Minibinder variants against aminoglycoside 3-N-acetyltransferase I

The target was aminoglycoside 3-N-acetyltransferase I from Bacteroidota.

Target sequence: MEIEIQLLQPKNRQELDELISVFERVFEMIHFTRPSQVHLETLLNKENFMAVTAKCEQKVIAGLTVYVLDQYYSEKPLAYIYDLAVLNEYQRMGVGRKLIAFIRELCRQKGFEEVFVQADKVDDYAIDFYRSTQPTDEEQVVHFYYKL

Starting binder sequence: ESLKMLPLEGEFDEEELTPEVLEKAAEKGKKKYPDKSFMVLYIDGFLFIAPLDGDYRFTASEDSQAVAVYNGETDTATVLTPEESKEFLEELQ

Predicted complex (target, then binder):
């Protein structure tokens, strides 16, 4: 089985839409309004957003998204992995770990200082997964949010 | 300038990167990128095929290195040592 991993470009907005469907399915999203193709293309044109897909037989089966955080303590940016998912039927094939390897190397090439990701404290599967990718360190934080 | 890499099946320790494994990687790269030059990258225990006709700025590290390079013009593959990989990747920049 052949997997192709690709950093998306603005012309790949259909692949980003397909990746969003992967996220919707894996995360079981209930209240979701799908953005337009124009919105997705605009997002892929931004310097502060990256999307990576893994495809099998032309089907997007996994991927991740990254927000770039420019720093005021360094000239090197941070890469925040926002979502990562692999369709259940394609799990246990190392696709998720290959995506992490890909994005770590891409960010190293682009001069980033750090790649980081967060997982819900109660999500043992995600925590075990990220620990298997040999992160430099981990820490616990409390996430506060203010609905607007 | 889309960056694409073809991950190969399997996960390898450095000791498992035998000539046989690298020859199989090169054969898969030849099928995917006919008549093109490419490198075989070792990243975090995985092998990736990456074509050389784009801009790459990879550097060798304990977790990533170019372990082989295939020249599509001469139909030859070269296995790289870690020092050769470092020099090769620095010259790509």
């Amino acid at each position: 089985m052949e997997i192709e991993i690709q950093l998306l470009q603005p012309k790949n907005r259909q692949e980003l839409d397909e990746l969003i469907s992967v996220f919707e399915r894996v995360f079981e999203m209930i209240h979701f309004t799908r953005p337009s193709q124009v919105h997705l293309e605009t997002l892929l044109n931004k310097e502060n957003f990256m999307a990576v897909t893994a495809k099998c037989e032309q089907k997007v089966i996994a991927g991740l998204t990254v927000y770039v955080l420019d720093q005021y303590y360094s000239e090197k940016p941070l890469a925040y992995i926002y979502d990562l998912a692999v369709l259940n039927e394609y799990q246990r094939m190392g696709v998720g770990r290959k995506l992490i390897a890909f994005i770590r190397e891409l960010c190293r090439q682009k001069g980033f200082e750090e790649v980081f990701v967060q997982a819900d404290k109660v999500d043992d599967y995600a925590i075990d997964f990220y620990r298997s990718t040999q992160p430099t360190d981990e820490e616990q934080v409390v996430h506060f949010y203010y609905k607007l | 300038e889309s960056l694409k890499m073809l991950p190969l099946e399997g996960e390898f320790d450095e000791e498992e990167l035998t000539p046989e494994v690298l020859e199989k990687a090169a054969e898969k790269g030849k099928k995917k990128y006919p008549d093109k030059s490419f490198m075989v990258l070792y990243i975090d225990g995985f092998l990736f095929i990456a074509p050389l006709d784009g801009d790459y700025r990879f550097t060798a590290s304990e977790d990533s290195q170019a372990v082989a390079v295939y020249n599509g013009e001469t139909d030859t593959a070269t296995v790289l040592t870690p020092e050769e990989s470092k020099e090769f990747l620095e010259e790509l920049q």

All structures and binding effects described here were computed, and none was measured.

In the first round, upon F48Y, the complex was predicted to form far less readily. F48, on the binder's third strand, had rested against target A101, and the tyrosine variant could not be placed with confidence. The mutation added only a hydroxyl, so this spot against the target helix probably had little tolerance for extra length or polarity.

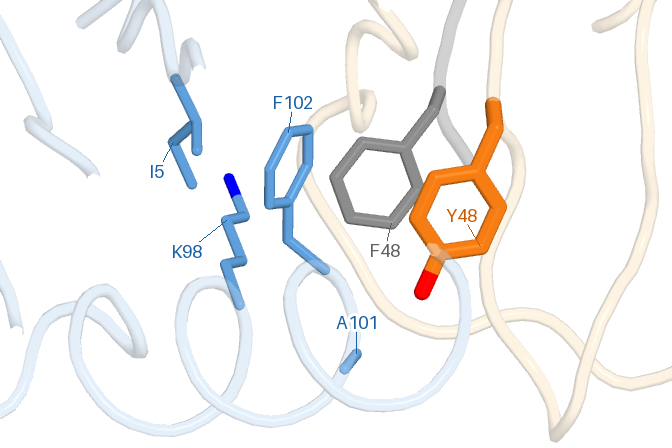
F48Y, with the old side chain in gray, the new one in orange, and target I5, K98, A101 and F102 in blue. In every panel, a dashed line is a polar contact in that particular model; the text counts only contacts that most of the models share.

The K32R+S64Y variant, also built from the starting sequence, was modelled as a much weaker binder. K32 in the binder's first helix had formed a salt bridge with target E2, and S64 on its fourth strand a hydrogen bond to target E105. No reliable arrangement emerged, and the two effects could not be separated.

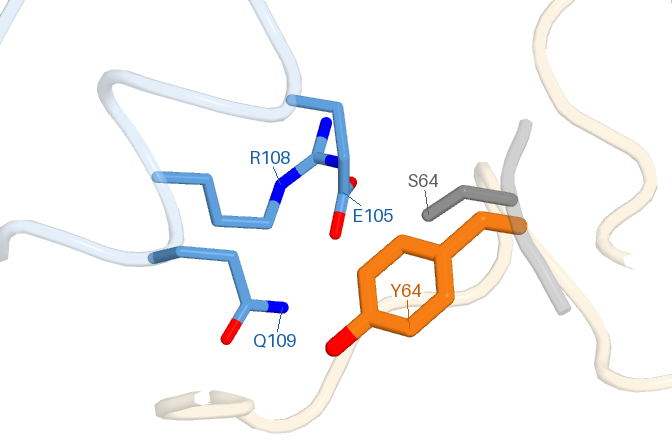
S64Y beside target E105, R108 and Q109.

D44E+F46D, the prediction suggested, would compromise binding. The binder's loop residue D44 had touched target A101 and paired with target R104, while F46 on the third strand lay against target R97 and K98. The variant's placement was uncertain. Aspartate might seem suited to those basic residues, but it could hardly cover their long aliphatic stems as a ring does, and the longer E44 may have cost something too.

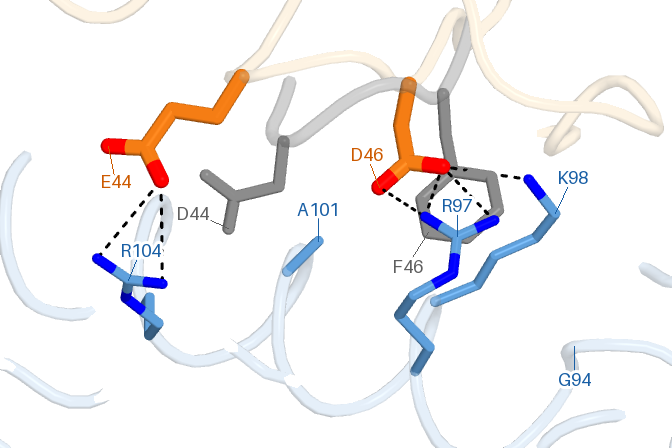
D44E+F46D with target G94, R97, K98, A101 and R104.

With M5I, predicted binding held about steady. On the binder's first strand, isoleucine kept the backbone hydrogen bond to target I5 and the packing against target F102, and added packing against that same I5. Binder T59 also gained a hydrogen bond to target Q109. Either hydrophobic side chain apparently served, and the parent sequence kept methionine.

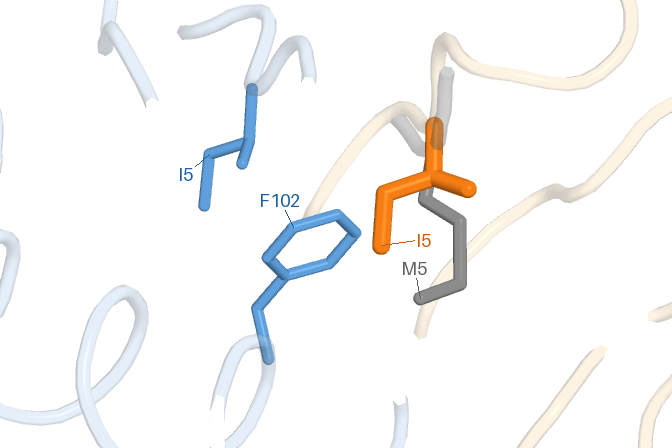
M5I beside target I5 and F102.

Upon D63N+S64L, the modelled complex formed more readily. In a binder loop, D63 had only grazed target R104, whereas N63 lay against target R108. L64 exchanged serine's hydrogen bond to target E105 for packing against that residue. Binder K4 gained contact with target E4, and binder F48 lost its contact with target A101. Closer packing along the helix may have helped, though this round could not divide the credit. The double mutant became the parent sequence.

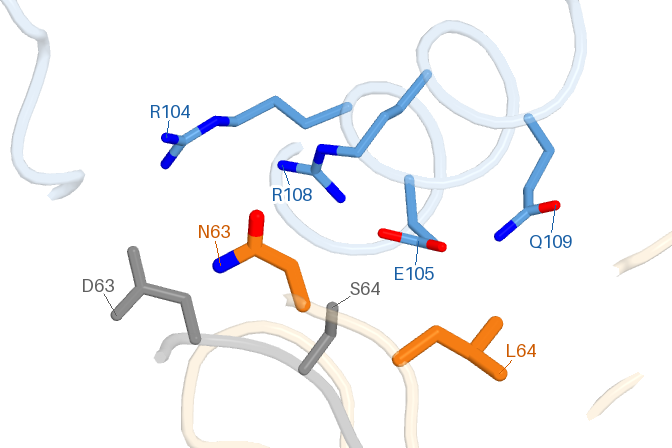
D63N+S64L with target R104, E105, R108 and Q109.

Built from that new parent, the E9L variant was computed to be a far weaker binder. E9, in the loop after the binder's first strand, had only brushed target M1 and K98, and the variant had no dependable binding geometry. Such slight contacts did not explain so large a loss.

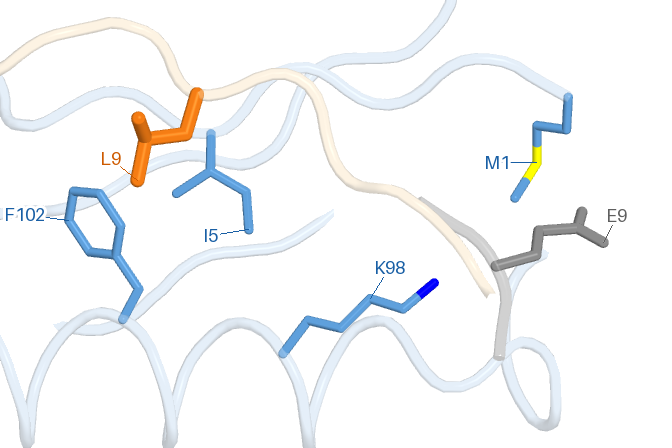
E9L, laid onto the earlier design's pose, with target M1, I5, K98 and F102.

T59I was expected to compromise binding severely. This binder loop threonine had hydrogen-bonded to target Q109 through both backbone and side chain. The variant could not be positioned reliably, perhaps because isoleucine kept the branched shape but replaced the hydroxyl with a larger, nonpolar group.

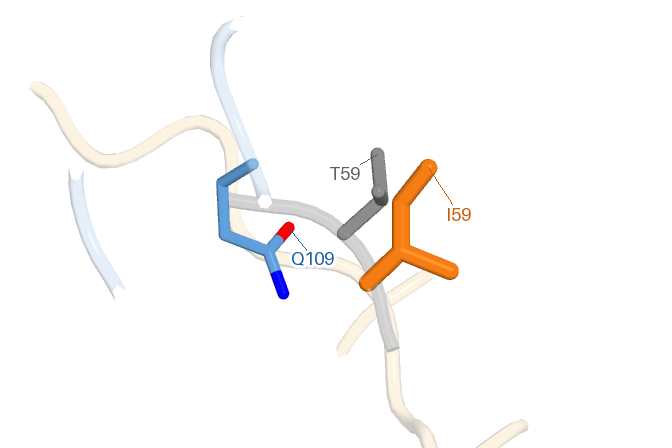
T59I beside target Q109.

With F48Y, now on the parent carrying N63 and L64, predicted binding weakened sharply. Here binder F48 had made only glancing contact with target I5, K98 and F102, yet tyrosine again left no convincing complex. Light contact evidently did not guarantee that a hydroxyl would be tolerated.

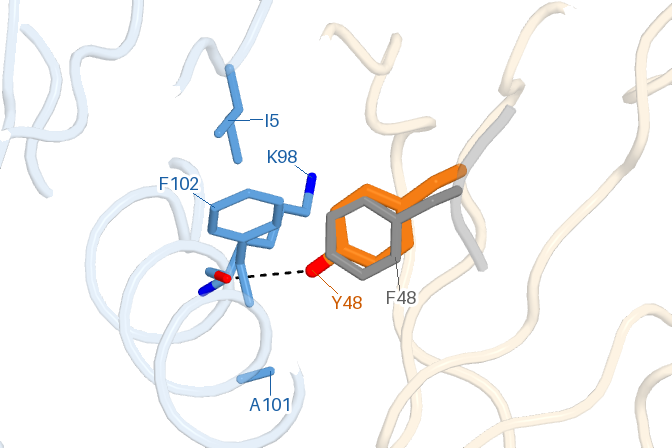
F48Y among target I5, K98, A101 and F102.

Upon L3E+K32R, the complex was predicted to form much less readily. L3 on the binder's first strand had paired its backbone with target L7 and leaned on target F102, while binder K32 formed a salt bridge to target E2. The new contacts could not be trusted. A charge beside F102 was a plausible liability, but K32R had now appeared in two poorly ranked pairs and could also have been responsible.

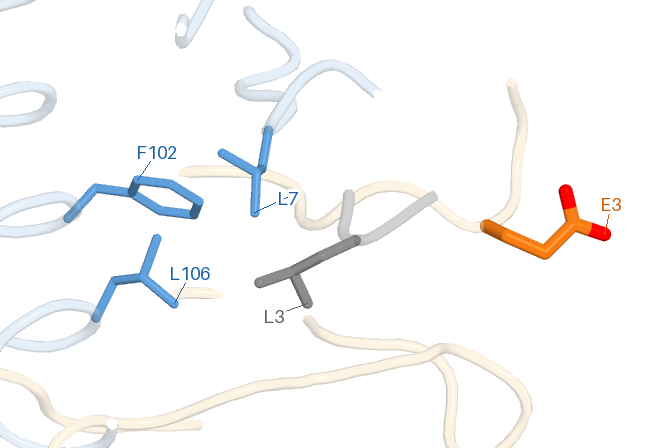
L3E, laid onto the earlier design's pose, with target L7, F102 and L106.

The E1N variant was modelled as a weaker binder than the parent sequence. The binder's terminal glutamate had formed a salt bridge with target K11, whereas asparagine found no lasting partner. Binder S2 also lost its hydrogen bond to target Q6, although binder L3 gained packing against target L7. The negative charge seemed useful even at the end of the chain.

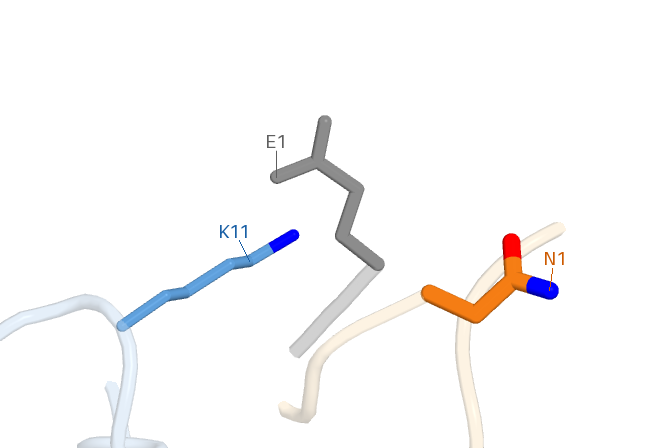
E1N beside target K11.

E11K+F58W would, by the prediction, badly compromise binding. Both positions lay in binder loops, where E11 had paired with target R97 and F58 had rested on target L106 and Q109. The variant settled into no clear arrangement. Lysine could have repelled the arginine, or the larger tryptophan could have crowded the helix, but neither was tested alone.

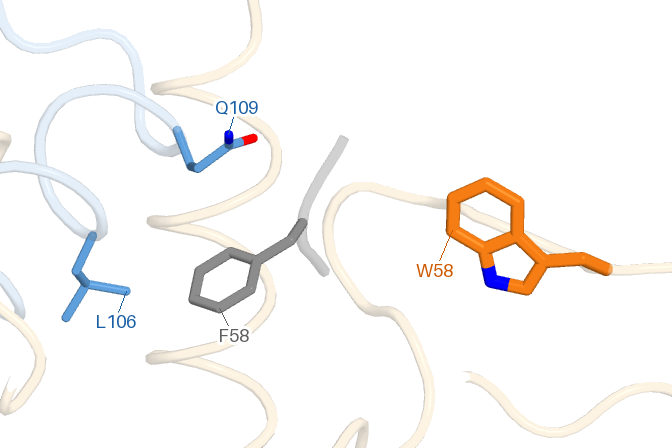
F58W, laid onto the earlier design's pose, with target L106 and Q109.

With S61R, computed binding weakened greatly. This small binder loop residue had been just within reach of target E105, R108 and Q109, and the variant gave no trustworthy complex. Arginine might have paired with E105, but its bulk, or its charge near R108, probably counted for more.

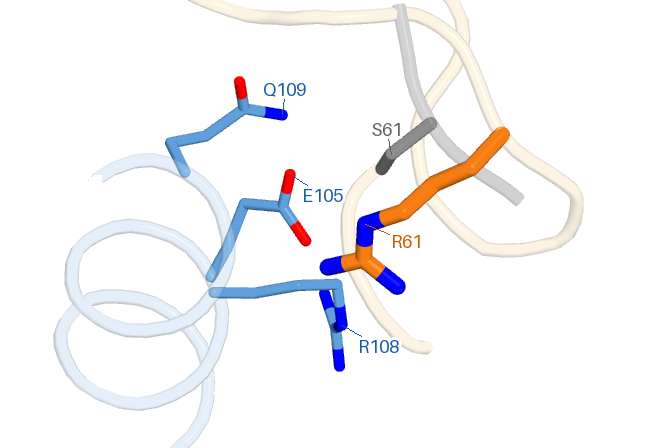
S61R, laid onto the earlier design's pose, with target E105, R108 and Q109.

Upon P7V, the complex was predicted to form far more readily. Valine, on the binder's first strand, kept proline's packing against target I3, I5 and K98 and added a backbone hydrogen bond with target I3. Proline has no amide hydrogen to donate, while valine has one and favors strands, so the gain probably came from extending the pairing between the two chains. Binder E9 gained a hydrogen bond to the backbone of target M1 and binder F48 packed against target F102, while binder S2 lost its bond to target Q6. P7V was carried into the parent sequence.

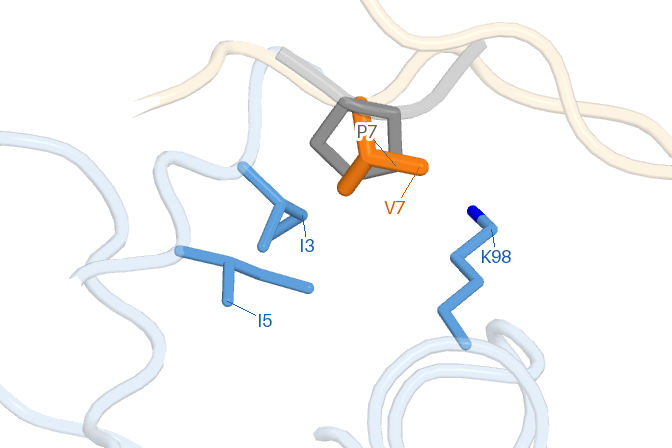
P7V with target I3, I5 and K98.

The F48Y+L64S variant, built from this parent, was a much weaker binder in the model. Binder Y48 traded packing against target F102 for a hydrogen bond to the backbone of target K98, and binder S64 both touched and hydrogen-bonded to target E105. Binder F58 also reached E105, but binder D44 and Y56 lost their packing against target A101 and L106, respectively. The new polar bonds apparently did not repay the lost nonpolar contact. Earlier rounds made F48Y the likelier cause, without clearing L64S.

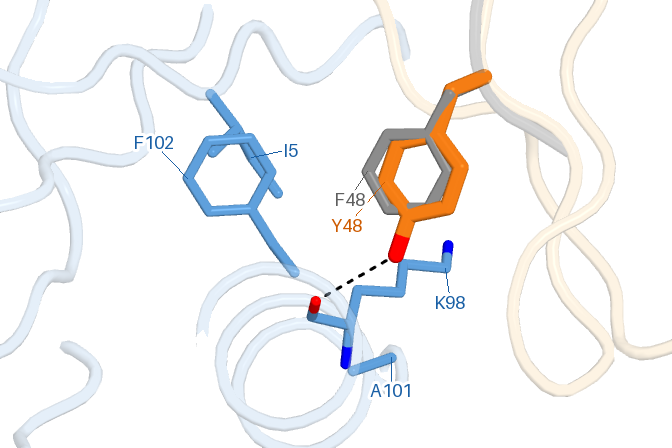
F48Y with target I5, K98, A101 and F102.

L6H+V7Y was expected to impair binding heavily. On the binder's first strand, L6 had lain against target E2, and V7 had supplied the backbone bond to target I3 and packing against target I3, I5 and K98. No credible complex remained. Tyrosine may have been too large for a site that accommodated proline and valine, although histidine's share was unknown.

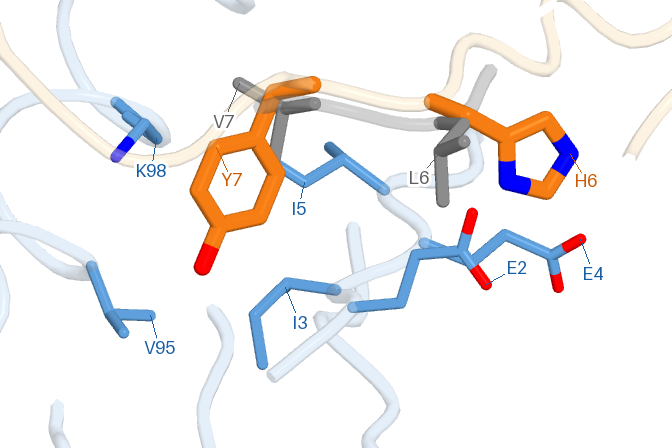
L6H+V7Y with target E2, I3, E4, I5, V95 and K98.

With L6F+F58E, predicted binding fell steeply. Binder F6 kept leucine's contact with target E2 and reached target I3, while binder E58 formed a salt bridge with target K110 where phenylalanine had only skimmed target Q109. Binder S2, E9 and K28 gained contacts with target Q6, M1 and E2, respectively, but binder Y56 came away from target L106. These mostly added contacts did not readily explain the result.

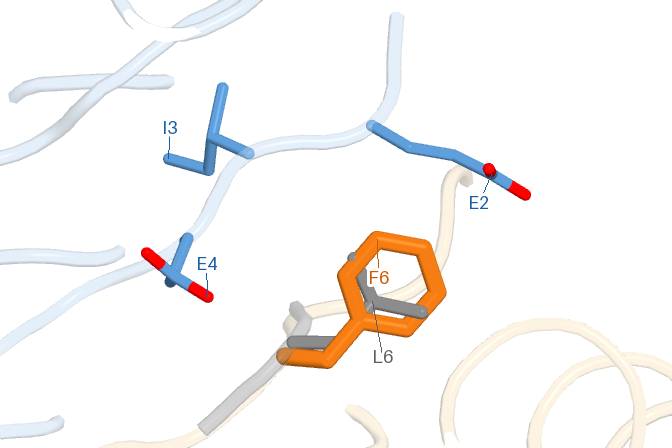
L6F beside target E2, I3 and E4.

Upon N63D, the modelled complex formed less readily. In this parent, binder N63 had only lightly touched target E105 and R108, and the restored aspartate made a salt bridge with R108. Binder K28 gained packing and a salt bridge with target E2, and binder F58 met target E105, but binder Y56 again lost target L106. Salt bridges carry a desolvation cost and may not have offset that lost packing. This single reversal supported a contribution from asparagine itself, and N63 stayed.

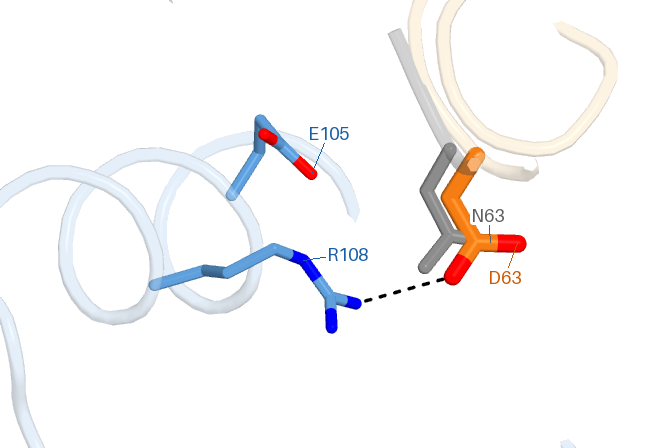
N63D beside target E105 and R108.

The best design overall carried P7V+D63N+S64L. It was predicted to bind far better than the starting sequence, with a confidently modelled interface.

Final binder sequence: ESLKMLVLEGEFDEEELTPEVLEKAAEKGKKKYPDKSFMVLYIDGFLFIAPLDGDYRFTASENLQAVAVYNGETDTATVLTPEESKEFLEELQ

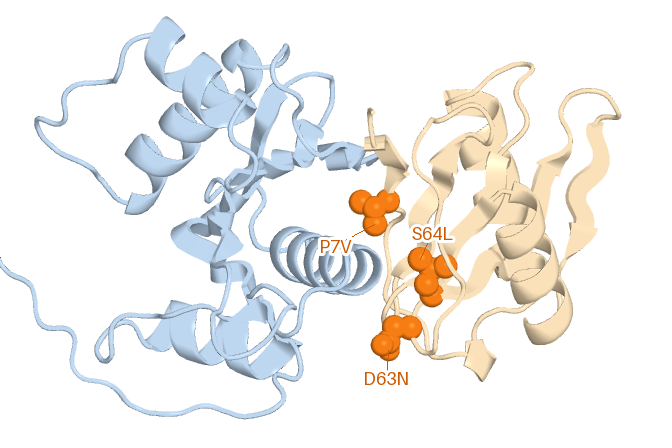
The whole final complex, with the target in pale blue, the binder in pale orange, and side chains that differ from the start as orange spheres.

Taken together, the predictions favored a binder whose first strand paired with the target's N-terminal strand, with binder L3, M5 and V7 bonded through the backbone to target L7, I5 and I3. Hydrophobic side chains suited these positions. Methionine and isoleucine served about equally at position 5, and position 7 did best with a compact residue that had a free backbone amide.

Along the target helix, the favored design laid binder F46 over target R97, K98 and A101, binder F48 against target F102, binder I43 and L64 against target E105, and binder Y56 against target L106. Neutral asparagine was preferred to aspartate at binder position 63, while leucine's own contribution at 64 was never isolated. Around this packing, binder E11, D44 and K32 formed salt bridges with target R97, R104 and E4, and the small polar binder residues T59 and S61 hydrogen-bonded to target Q109 and E105.

The predictions argued against proline at binder position 7, tyrosine at 48, isoleucine at 59 and arginine at 61, and against exchanging the glutamates at 1 and 9 for asparagine and leucine. Mutations tried only in losing pairs remained suspect individually. Keeping the nonpolar packing on the helix generally seemed to matter more than adding a hydrogen bond or salt bridge.